# Side chains at the interface of a minibinder and a peptidylprolyl isomerase

The target is a peptidylprolyl isomerase from Ascomycota: MGVTKQLISPGNGTDKPKQGDTITMEYTGTLYDANAPDNKGKQFDSSVGRGDFQTKIGVGQVIRGWDEGVLSADGGMTLGEKCRLTITGDYAYGSRGFPGLIPPNATLVFDVQLKGINSKMM

The starting minibinder is: ENLYLAYDDMSPAQRALYDKRVAELFKRFGHVGPVNPDAREFAKEIFEFGEDMIREVRKLPPKNQ

A model of the two together, with the target as the first chain:
Amino acid sequence: MGVTKQLISPGNGTDKPKQGDTITMEYTGTLYDANAPDNKGKQFDSSVGRGDFQTKIGVGQVIRGWDEGVLSADGGMTLGEKCRLTITGDYAYGSRGFPGLIPPNATLVFDVQLKGINSKMM
Amino acid sequence: ENLYLAYDDMSPAQRALYDKRVAELFKRFGHVGPVNPDAREFAKEIFEFGEDMIREVRKLPPKNQ
């Protein structure tokens, strides 16, 4: 199914973002590589060292795999949770790719941590 | 038009320009990796920058030159 979630570290178990919330995320995005540890191939972007990323969630500002991975996968993320999202191309950048960074039809691996939901921070 | 060239397939000159342009991308736009290409308000300039970047890289001599 377009996105799968592997738990790395649990969040608080209670505070879940909803559609339209502004979330604060730490992320590292890599190309999927079946032969790499944790399937993490070449890194194409990371927020680490560059400040956390803020976005509205569930509204198509980010790729579909993020919207569904954050809000729905395994019941949704909770505040503080770290997880690994494996996102197929059709839930990411599809046949277009991301020019210069991500090839067409690439499966992506995002390690993410939900650090905030609106004004509530971990 | 093919708008992807793997870093491992780039020549040294292509890599030097690519690395510079990627740094500029991150400096100008911040966090780009999770951005939805169909989010017109937020994505258009980022993706046009990426397209221009790879077009410029392809103008430099490729590997085996």
């Amino acid at each position: 199914m377009g996105v799968t979630k592997q738990l790395i570290s649990p969040g608080n178990g209670t505070d879940k973002p909803k559609q339209g919330d502004t979330i604060t995320m730490e992320y590292t995005g890599t190309l999927y590589d079946a032969n790499a540890p944790d399937n993490k191939g070449k890194q194409f972007d990371s927020s680490v060292g560059r400040g956390d990323f803020q976005t509205k969630i569930g509204v198509g500002q980010v790729i579909r795999g993020w919207d569904e991975g954050v809000l729905s996968a395994d019941g949704g993320m909770t505040l503080g949770e770290k997880c690994r999202l494996t996102i197929t191309g059709d839930y990411a950048y599809g046949s277009r790719g991301f020019p210069g960074l991500i090839p067409p039809n690439a499966t992506l691996v995002f390690d993410v941590q939900l650090k905030g939901i609106n004004s509530k921070m971990m | 038009e093919n708008l992807y060239l793997a870093y491992d397939d780039m020549s040294p000159a292509q890599r030097a320009l690519y690395d510079k342009r990627v740094a500029e991308l991150f400096k100008r736009f911040g966090h780009v990796g999770p951005v939805n290409p169909d989010a017109r308000e937020f994505a258009k300039e980022i993706f046009e920058f990426g397209e221009d970047m790879i077009r410029e890289v392809r103008k430099l001599p490729p590997k085996n030159q």

Every structure and binding outcome here comes from computation, not from experiment.

## The binder's N-terminal loop and second helix

With binder tyrosine 4 changed to tryptophan and glutamate 51 to methionine, predicted affinity for the target stays about where it was. Tyr4 rests against target Ile102 and Pro103, and the larger Trp4 also reaches Leu101 and Pro104. Either side chain at position 51 touches target Pro99. The broader contact brings no clear net benefit, so the starting design remains the template, the best design so far and the one on which each variant is built.

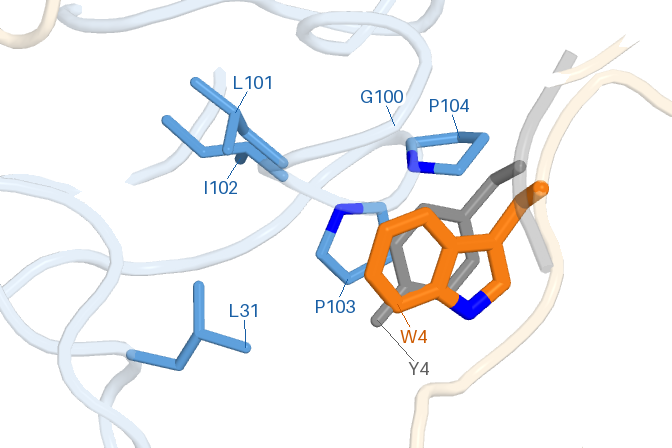
Tyrosine 4 to tryptophan near target Leu101 through Pro104, with the old side chain gray, the new one orange and target residues blue. Dashes in these pictures mark polar contacts in a single prediction; only those that persist from model to model count as bonds in the text.

Now, when it comes to isoleucine 46 to alanine together with phenylalanine 47 to isoleucine, predicted binding gets better. Both smaller residues still meet target Phe98, although position 47 gives up target Tyr93. Elsewhere, binder Leu25 reaches target Phe98, binder Pro34 reaches target Phe110, and the backbone of binder Val32 hydrogen bonds to target Tyr93. Less bulk on the second helix may let the binder settle closer, but neither substitution can be credited alone. Both enter the template.

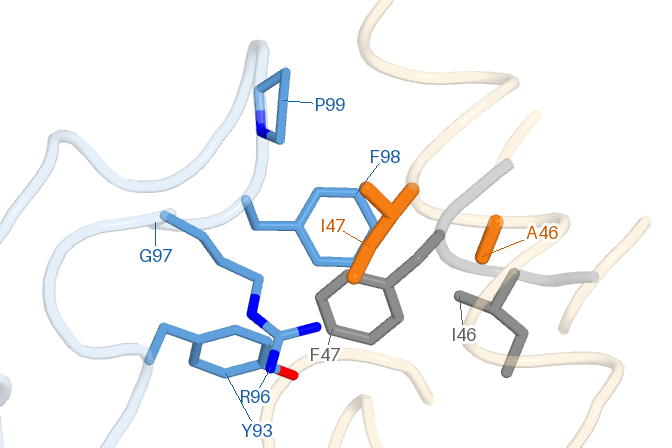
Isoleucine 46 to alanine and phenylalanine 47 to isoleucine near target Tyr93, Phe98 and Pro99.

If glycine 50 is changed to alanine, binding is expected to go down. Gly50 only grazes target Pro99 and Gly100, whereas Ala50 presses on Phe98 and Pro99. Meanwhile binder Leu25 loses target Leu101, and binder Met53 loses target Gly100. Alanine usually suits a helix, but here its methyl group probably acts as a spacer between the proteins. The template keeps glycine.

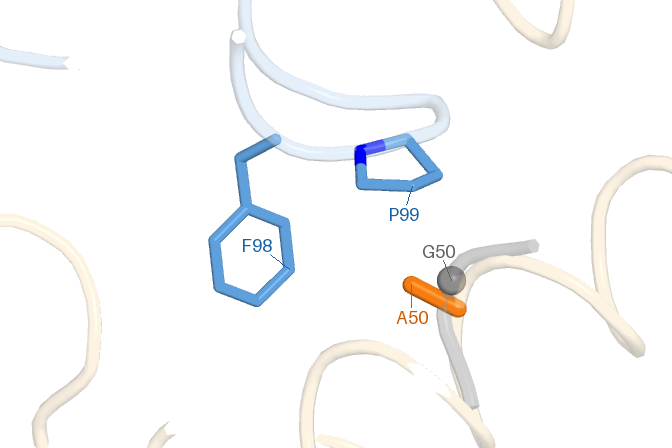
Glycine 50 to alanine beside target Phe98 and Pro99.

## The helix faces and the edge of the interface

With phenylalanine 26 changed to histidine, modelled affinity is essentially unchanged. Both rings extend from the first helix to lie against target Asp45 and Arg50, and histidine adds a hydrogen bond to Asp45. Polar groups must give up water to pair with each other, which may explain why the bond buys so little. Phe26 stays.

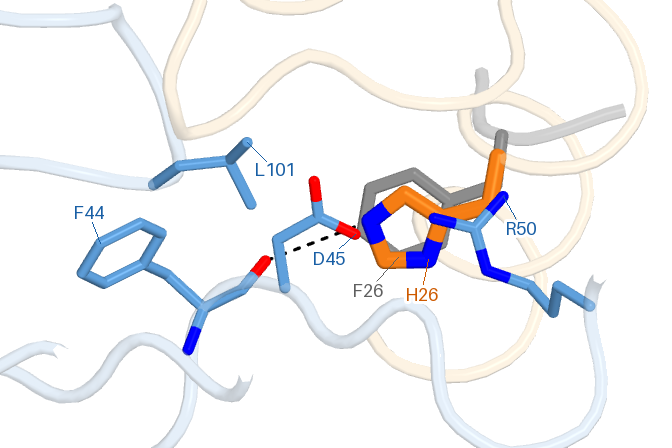
Phenylalanine 26 to histidine near target Phe44, Asp45 and Arg50.

When it comes to isoleucine 54 to histidine, predicted binding gets worse. Ile54, on the second helix, sits against target Gly100, which histidine scarcely reaches. Binder Val22 and Leu25 also lose target Leu101. A flat, polar ring seems a poor replacement for aliphatic packing here, and it is not kept.

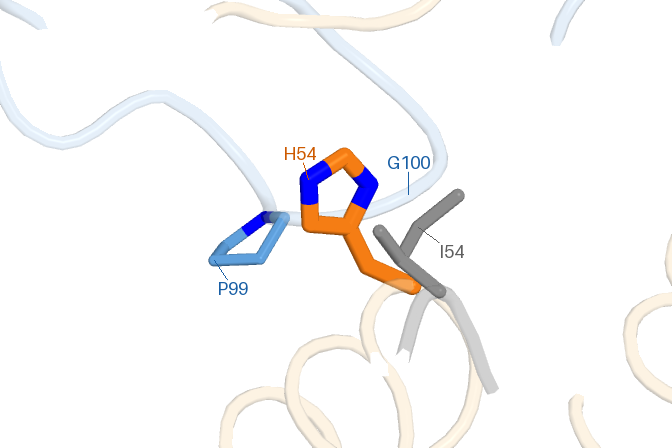
Isoleucine 54 to histidine beside target Pro99 and Gly100.

If isoleucine 54 goes to leucine instead, computed binding stays about flat. Leucine keeps target Gly100 and adds Pro99, while binder Tyr4 loses target Ile102. Taken with the histidine variant, this suggests that aliphatic character matters more than exact branching. The template retains Ile54.

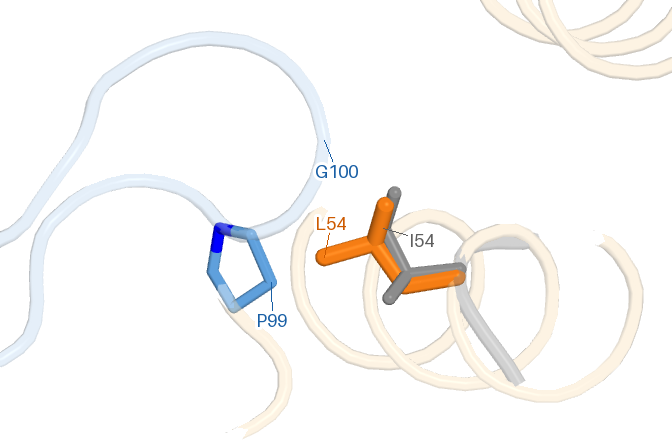
Isoleucine 54 to leucine beside target Pro99 and Gly100.

With tyrosine 4 changed to leucine and leucine 25 to tyrosine, predicted affinity falls sharply. In the template, Tyr4 covers target Ile102 and Pro103, while Leu25 on the first helix meets target Phe98 and Leu101. The variant cannot be placed reliably on the target, so there are no new contacts to interpret. Crowding by Tyr25 is one possibility, but either substitution could be responsible, and both are dropped.

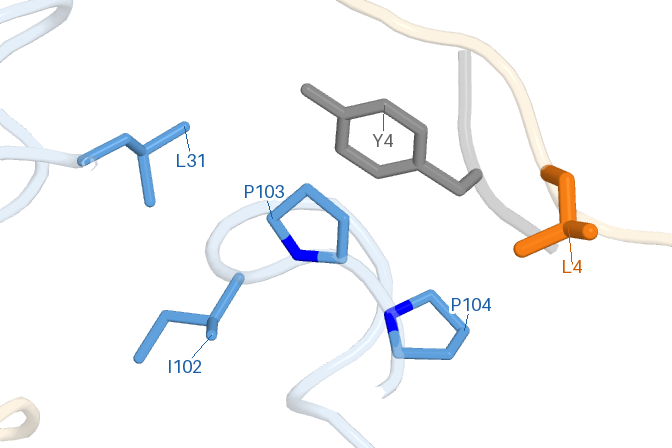
Tyrosine 4 to leucine near target Ile102, Pro103 and Pro104.

## The central loop and its surroundings

For phenylalanine 26 to leucine combined with glycine 33 to asparagine, modelled binding gets much worse. Leu26 keeps target Asp45 but loses Arg50. Gly33, in the loop between the helices, makes backbone hydrogen bonds to target Asp45 and Tyr93. Asn33 instead bonds to target Tyr27 and Tyr93 and pushes against Phe44 and Asp45, and the backbone bonds from binder positions 32 and 33 to Asp45 disappear. The added side chain may displace the loop, though Leu26 could share the cost. Neither is kept.

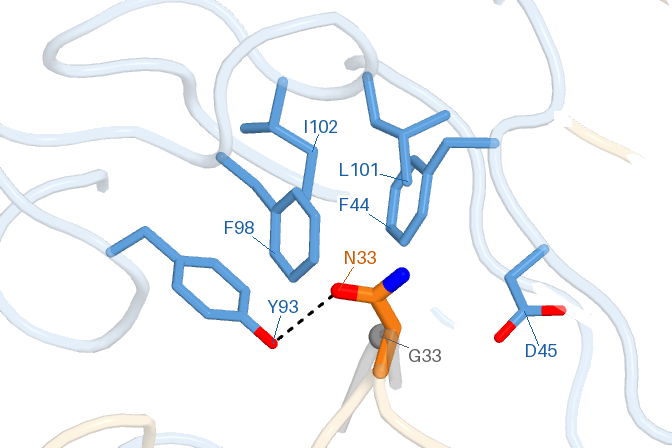
Glycine 33 to asparagine among target Phe44, Asp45 and Tyr93.

If alanine 6 is changed to proline and lysine 27 to glutamate, binding is predicted to stay roughly level. Position 6 in the N-terminal loop and position 27 in the first helix make no lasting contact with the target before or after. That probably explains why a stiffer backbone and a reversed charge matter so little. The template is unchanged.

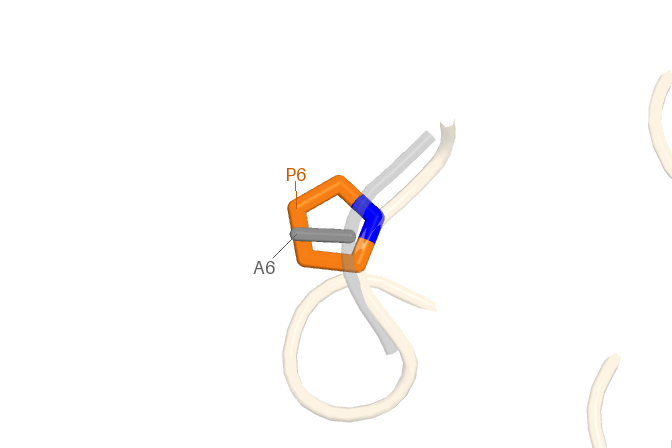
Alanine 6 to proline, with no target residue near enough to be drawn.

With aspartate 38 changed to leucine and alanine 46 to glycine, computed affinity drops steeply. In the template, loop residue Asp38 forms a salt bridge with target Arg96, and Ala46 touches target Phe98. No trustworthy bound arrangement emerges for the variant. Leucine cannot supply the charge, and glycine removes a methyl group and tends to loosen helices, so either could contribute. Both are set aside.

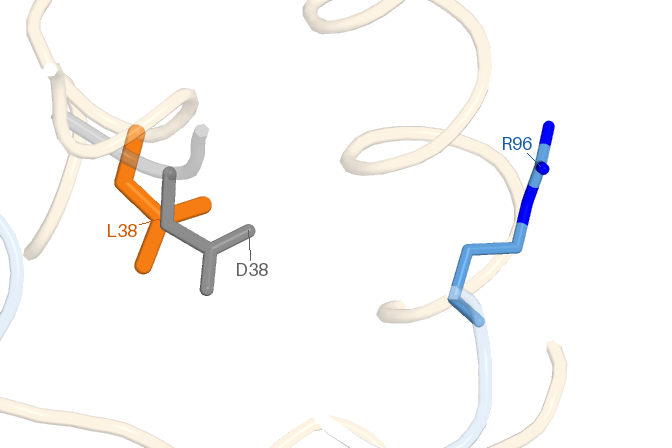
Aspartate 38 to leucine beside target Arg96.

## Along the target loop from Tyr93 to Pro104

Now, for tyrosine 4 to methionine together with isoleucine 47 to phenylalanine, predicted binding improves. Met4 touches target Pro104 in place of Ile102 and Pro103. The restored Phe47 keeps target Phe98 and Pro99 and adds Tyr93 and Arg96. Its broad ring may suit this loop, and the earlier gain may have owed more to Ala46 than to Ile47, but the accompanying change at position 4 leaves that open. Met4 and Phe47 join the template.

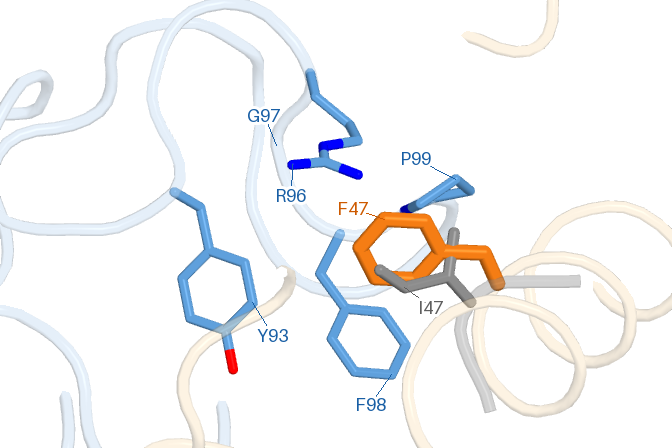
Isoleucine 47 to phenylalanine near target Tyr93, Arg96, Phe98 and Pro99.

## Beside target Asp45 and Arg50

If phenylalanine 26 goes to tryptophan and glycine 33 to serine, binding is expected to go far down. Trp26 still lies against target Asp45 and Arg50. Ser33 presses on target Phe44 and Asp45 and bonds to Asp45 through its side chain, but binder positions 32 and 33 lose their backbone bonds to that residue. Binder Pro34 also loses target Phe110. The resemblance to the asparagine variant suggests that even a small side chain unseats the loop, although Trp26 is not tested separately. The template takes neither.

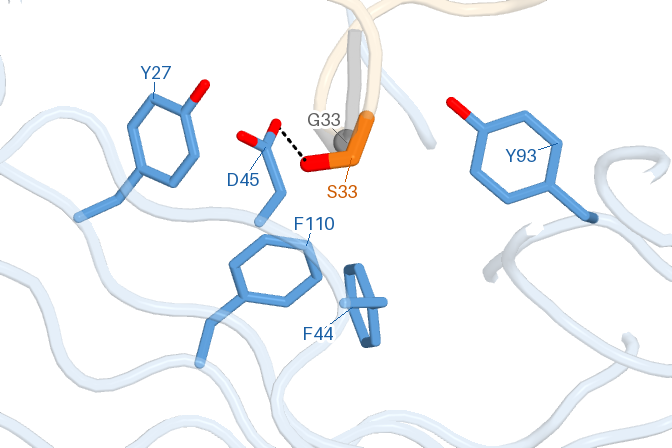
Glycine 33 to serine among target Phe44, Asp45, Tyr93 and Phe110.

With glycine 30 changed to tyrosine and glycine 33 to histidine, predicted affinity falls a long way. The template uses the Gly30 backbone to bond to target Arg50 and the Gly33 backbone to bond to target Asp45 and Tyr93. The variant's position on the target is too uncertain to read. Glycine permits tight turns and close approaches, which these rings plausibly obstruct. Both glycines stay.

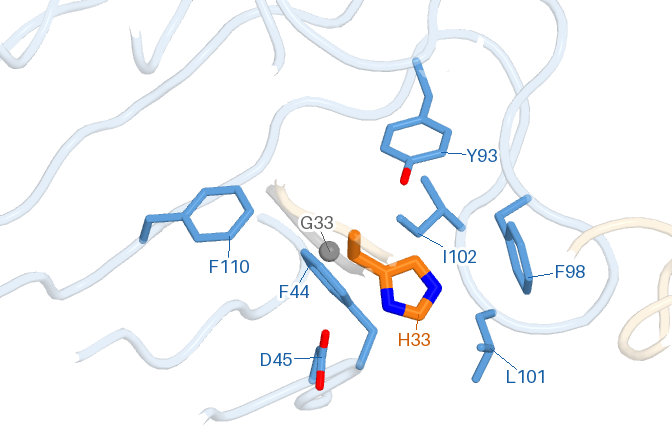
Glycine 33 to histidine among target Phe44, Asp45, Tyr93 and Phe98.

## Around target Pro99 and Gly100

When it comes to glycine 50 to alanine on the present template, modelled binding gets worse. A glancing contact again becomes direct packing against target Phe98 and Pro99, and binder Met53 again loses target Gly100. New contacts elsewhere, including binder Phe26 with target Leu101, do not compensate. The same result in two backgrounds supports the idea that this helix needs clearance, and Gly50 remains.

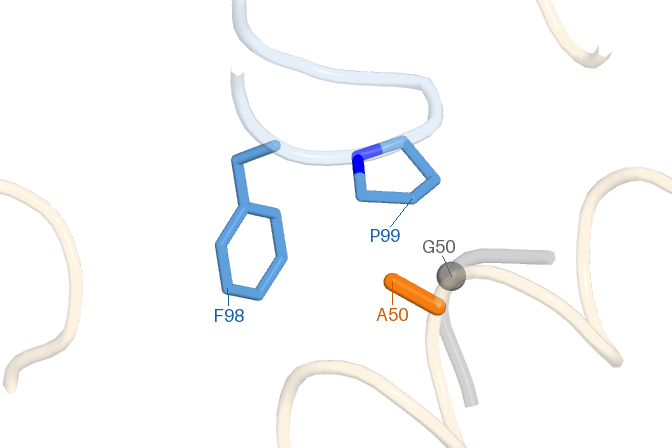
Glycine 50 to alanine next to target Phe98 and Pro99.

If leucine 3 is changed to phenylalanine, predicted binding goes up. In the current template, Leu3 has no persistent contact with the target. Phe3 lies against target Pro99 and forms a backbone-to-backbone hydrogen bond with Gly100, contacts that leucine makes in the starting design. Aromatic rings pack well on proline, so this one may steady the N-terminal loop. As the only substitution, Phe3 earns the credit and enters the template.

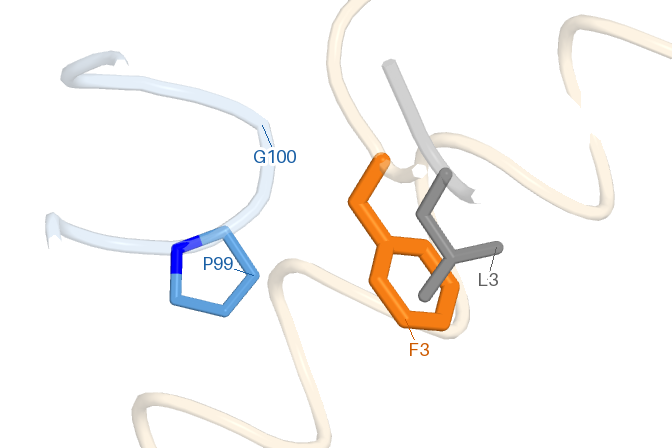
Leucine 3 to phenylalanine beside target Pro99 and Gly100.

## The target's aromatic pocket

With histidine 31 changed to phenylalanine and valine 35 to glycine, computed affinity falls heavily. In the central loop, Phe31 preserves packing against target Tyr27, Ser47 and Phe53, but cannot make histidine's hydrogen bonds to Tyr27 and the backbone of Gly51 and Asp52. Gly35 keeps the backbone bond to target Tyr93 but loses valine's contact with Phe53. Lost polar anchoring and a floppier loop could both matter, and neither substitution is kept.

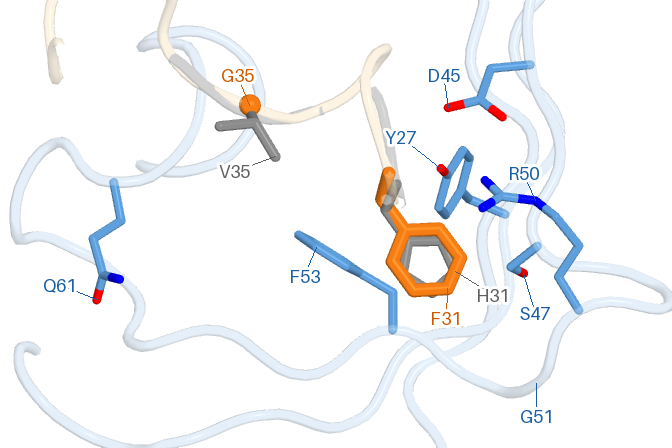
Histidine 31 to phenylalanine and valine 35 to glycine near target Tyr27, Ser47, Gly51 and Phe53.

For phenylalanine 26 to histidine paired with proline 34 to alanine, predicted binding gets far worse. Pro34 nestles among target Tyr27, Phe53, Trp66 and Phe110. Alanine keeps the backbone bond to target Ile63 but no longer reaches Tyr27 or Phe53. His26 retains its packing and adds hydrogen bonds to target Asp45 and the Phe44 backbone. Because His26 alone is about neutral on an earlier template, losing proline's rigid, pocket-filling ring is the likelier cause. The template stands.

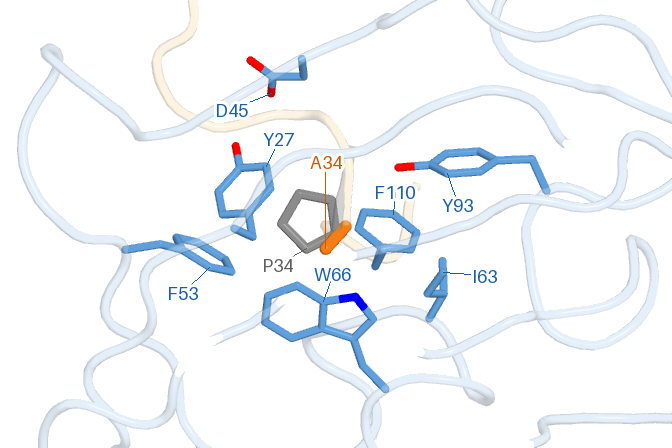
Proline 34 to alanine among target Tyr27, Phe53, Trp66 and Phe110.

## The interface as a whole

The best design differs from the start by leucine 3 to phenylalanine, tyrosine 4 to methionine and isoleucine 46 to alanine, and it is predicted to bind far better, with a confidently modelled interface.

Its sequence is: ENFMLAYDDMSPAQRALYDKRVAELFKRFGHVGPVNPDAREFAKEAFEFGEDMIREVRKLPPKNQ

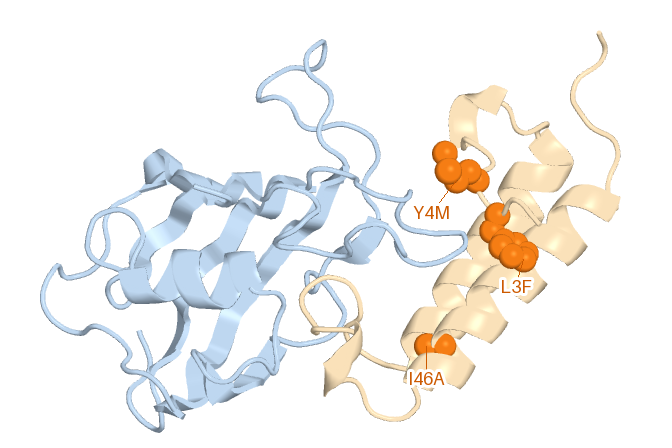
The final complex, with the target pale blue, the binder pale orange and the side chains that differ from the start as orange spheres.

The predictions favor a binder whose central loop lies close against the target. Pro34 fills the aromatic pocket, His31 combines ring packing with hydrogen bonds, and glycines at 30 and 33 let the backbone approach. Binder Val35 covers target Phe53, and binder Asp38 pairs with target Arg96. Every variant that alters this loop fares much worse, although each carries two substitutions, so the individual needs remain inferences.

Along the target loop containing Phe98 and Pro99, the predictions favor nonpolar binder residues of well-matched size: aromatic rings at 3 and 47, alanine at 46, glycine at 50, and isoleucine or leucine at 54. Met4 and Leu25 belong to the best combination but are not tested alone, and position 26 accepts phenylalanine or histidine. The changes to avoid, by these predictions, are side chains added at 33 or 50, histidine at 54, and loss of the proline ring at 34, even when they bring new contacts.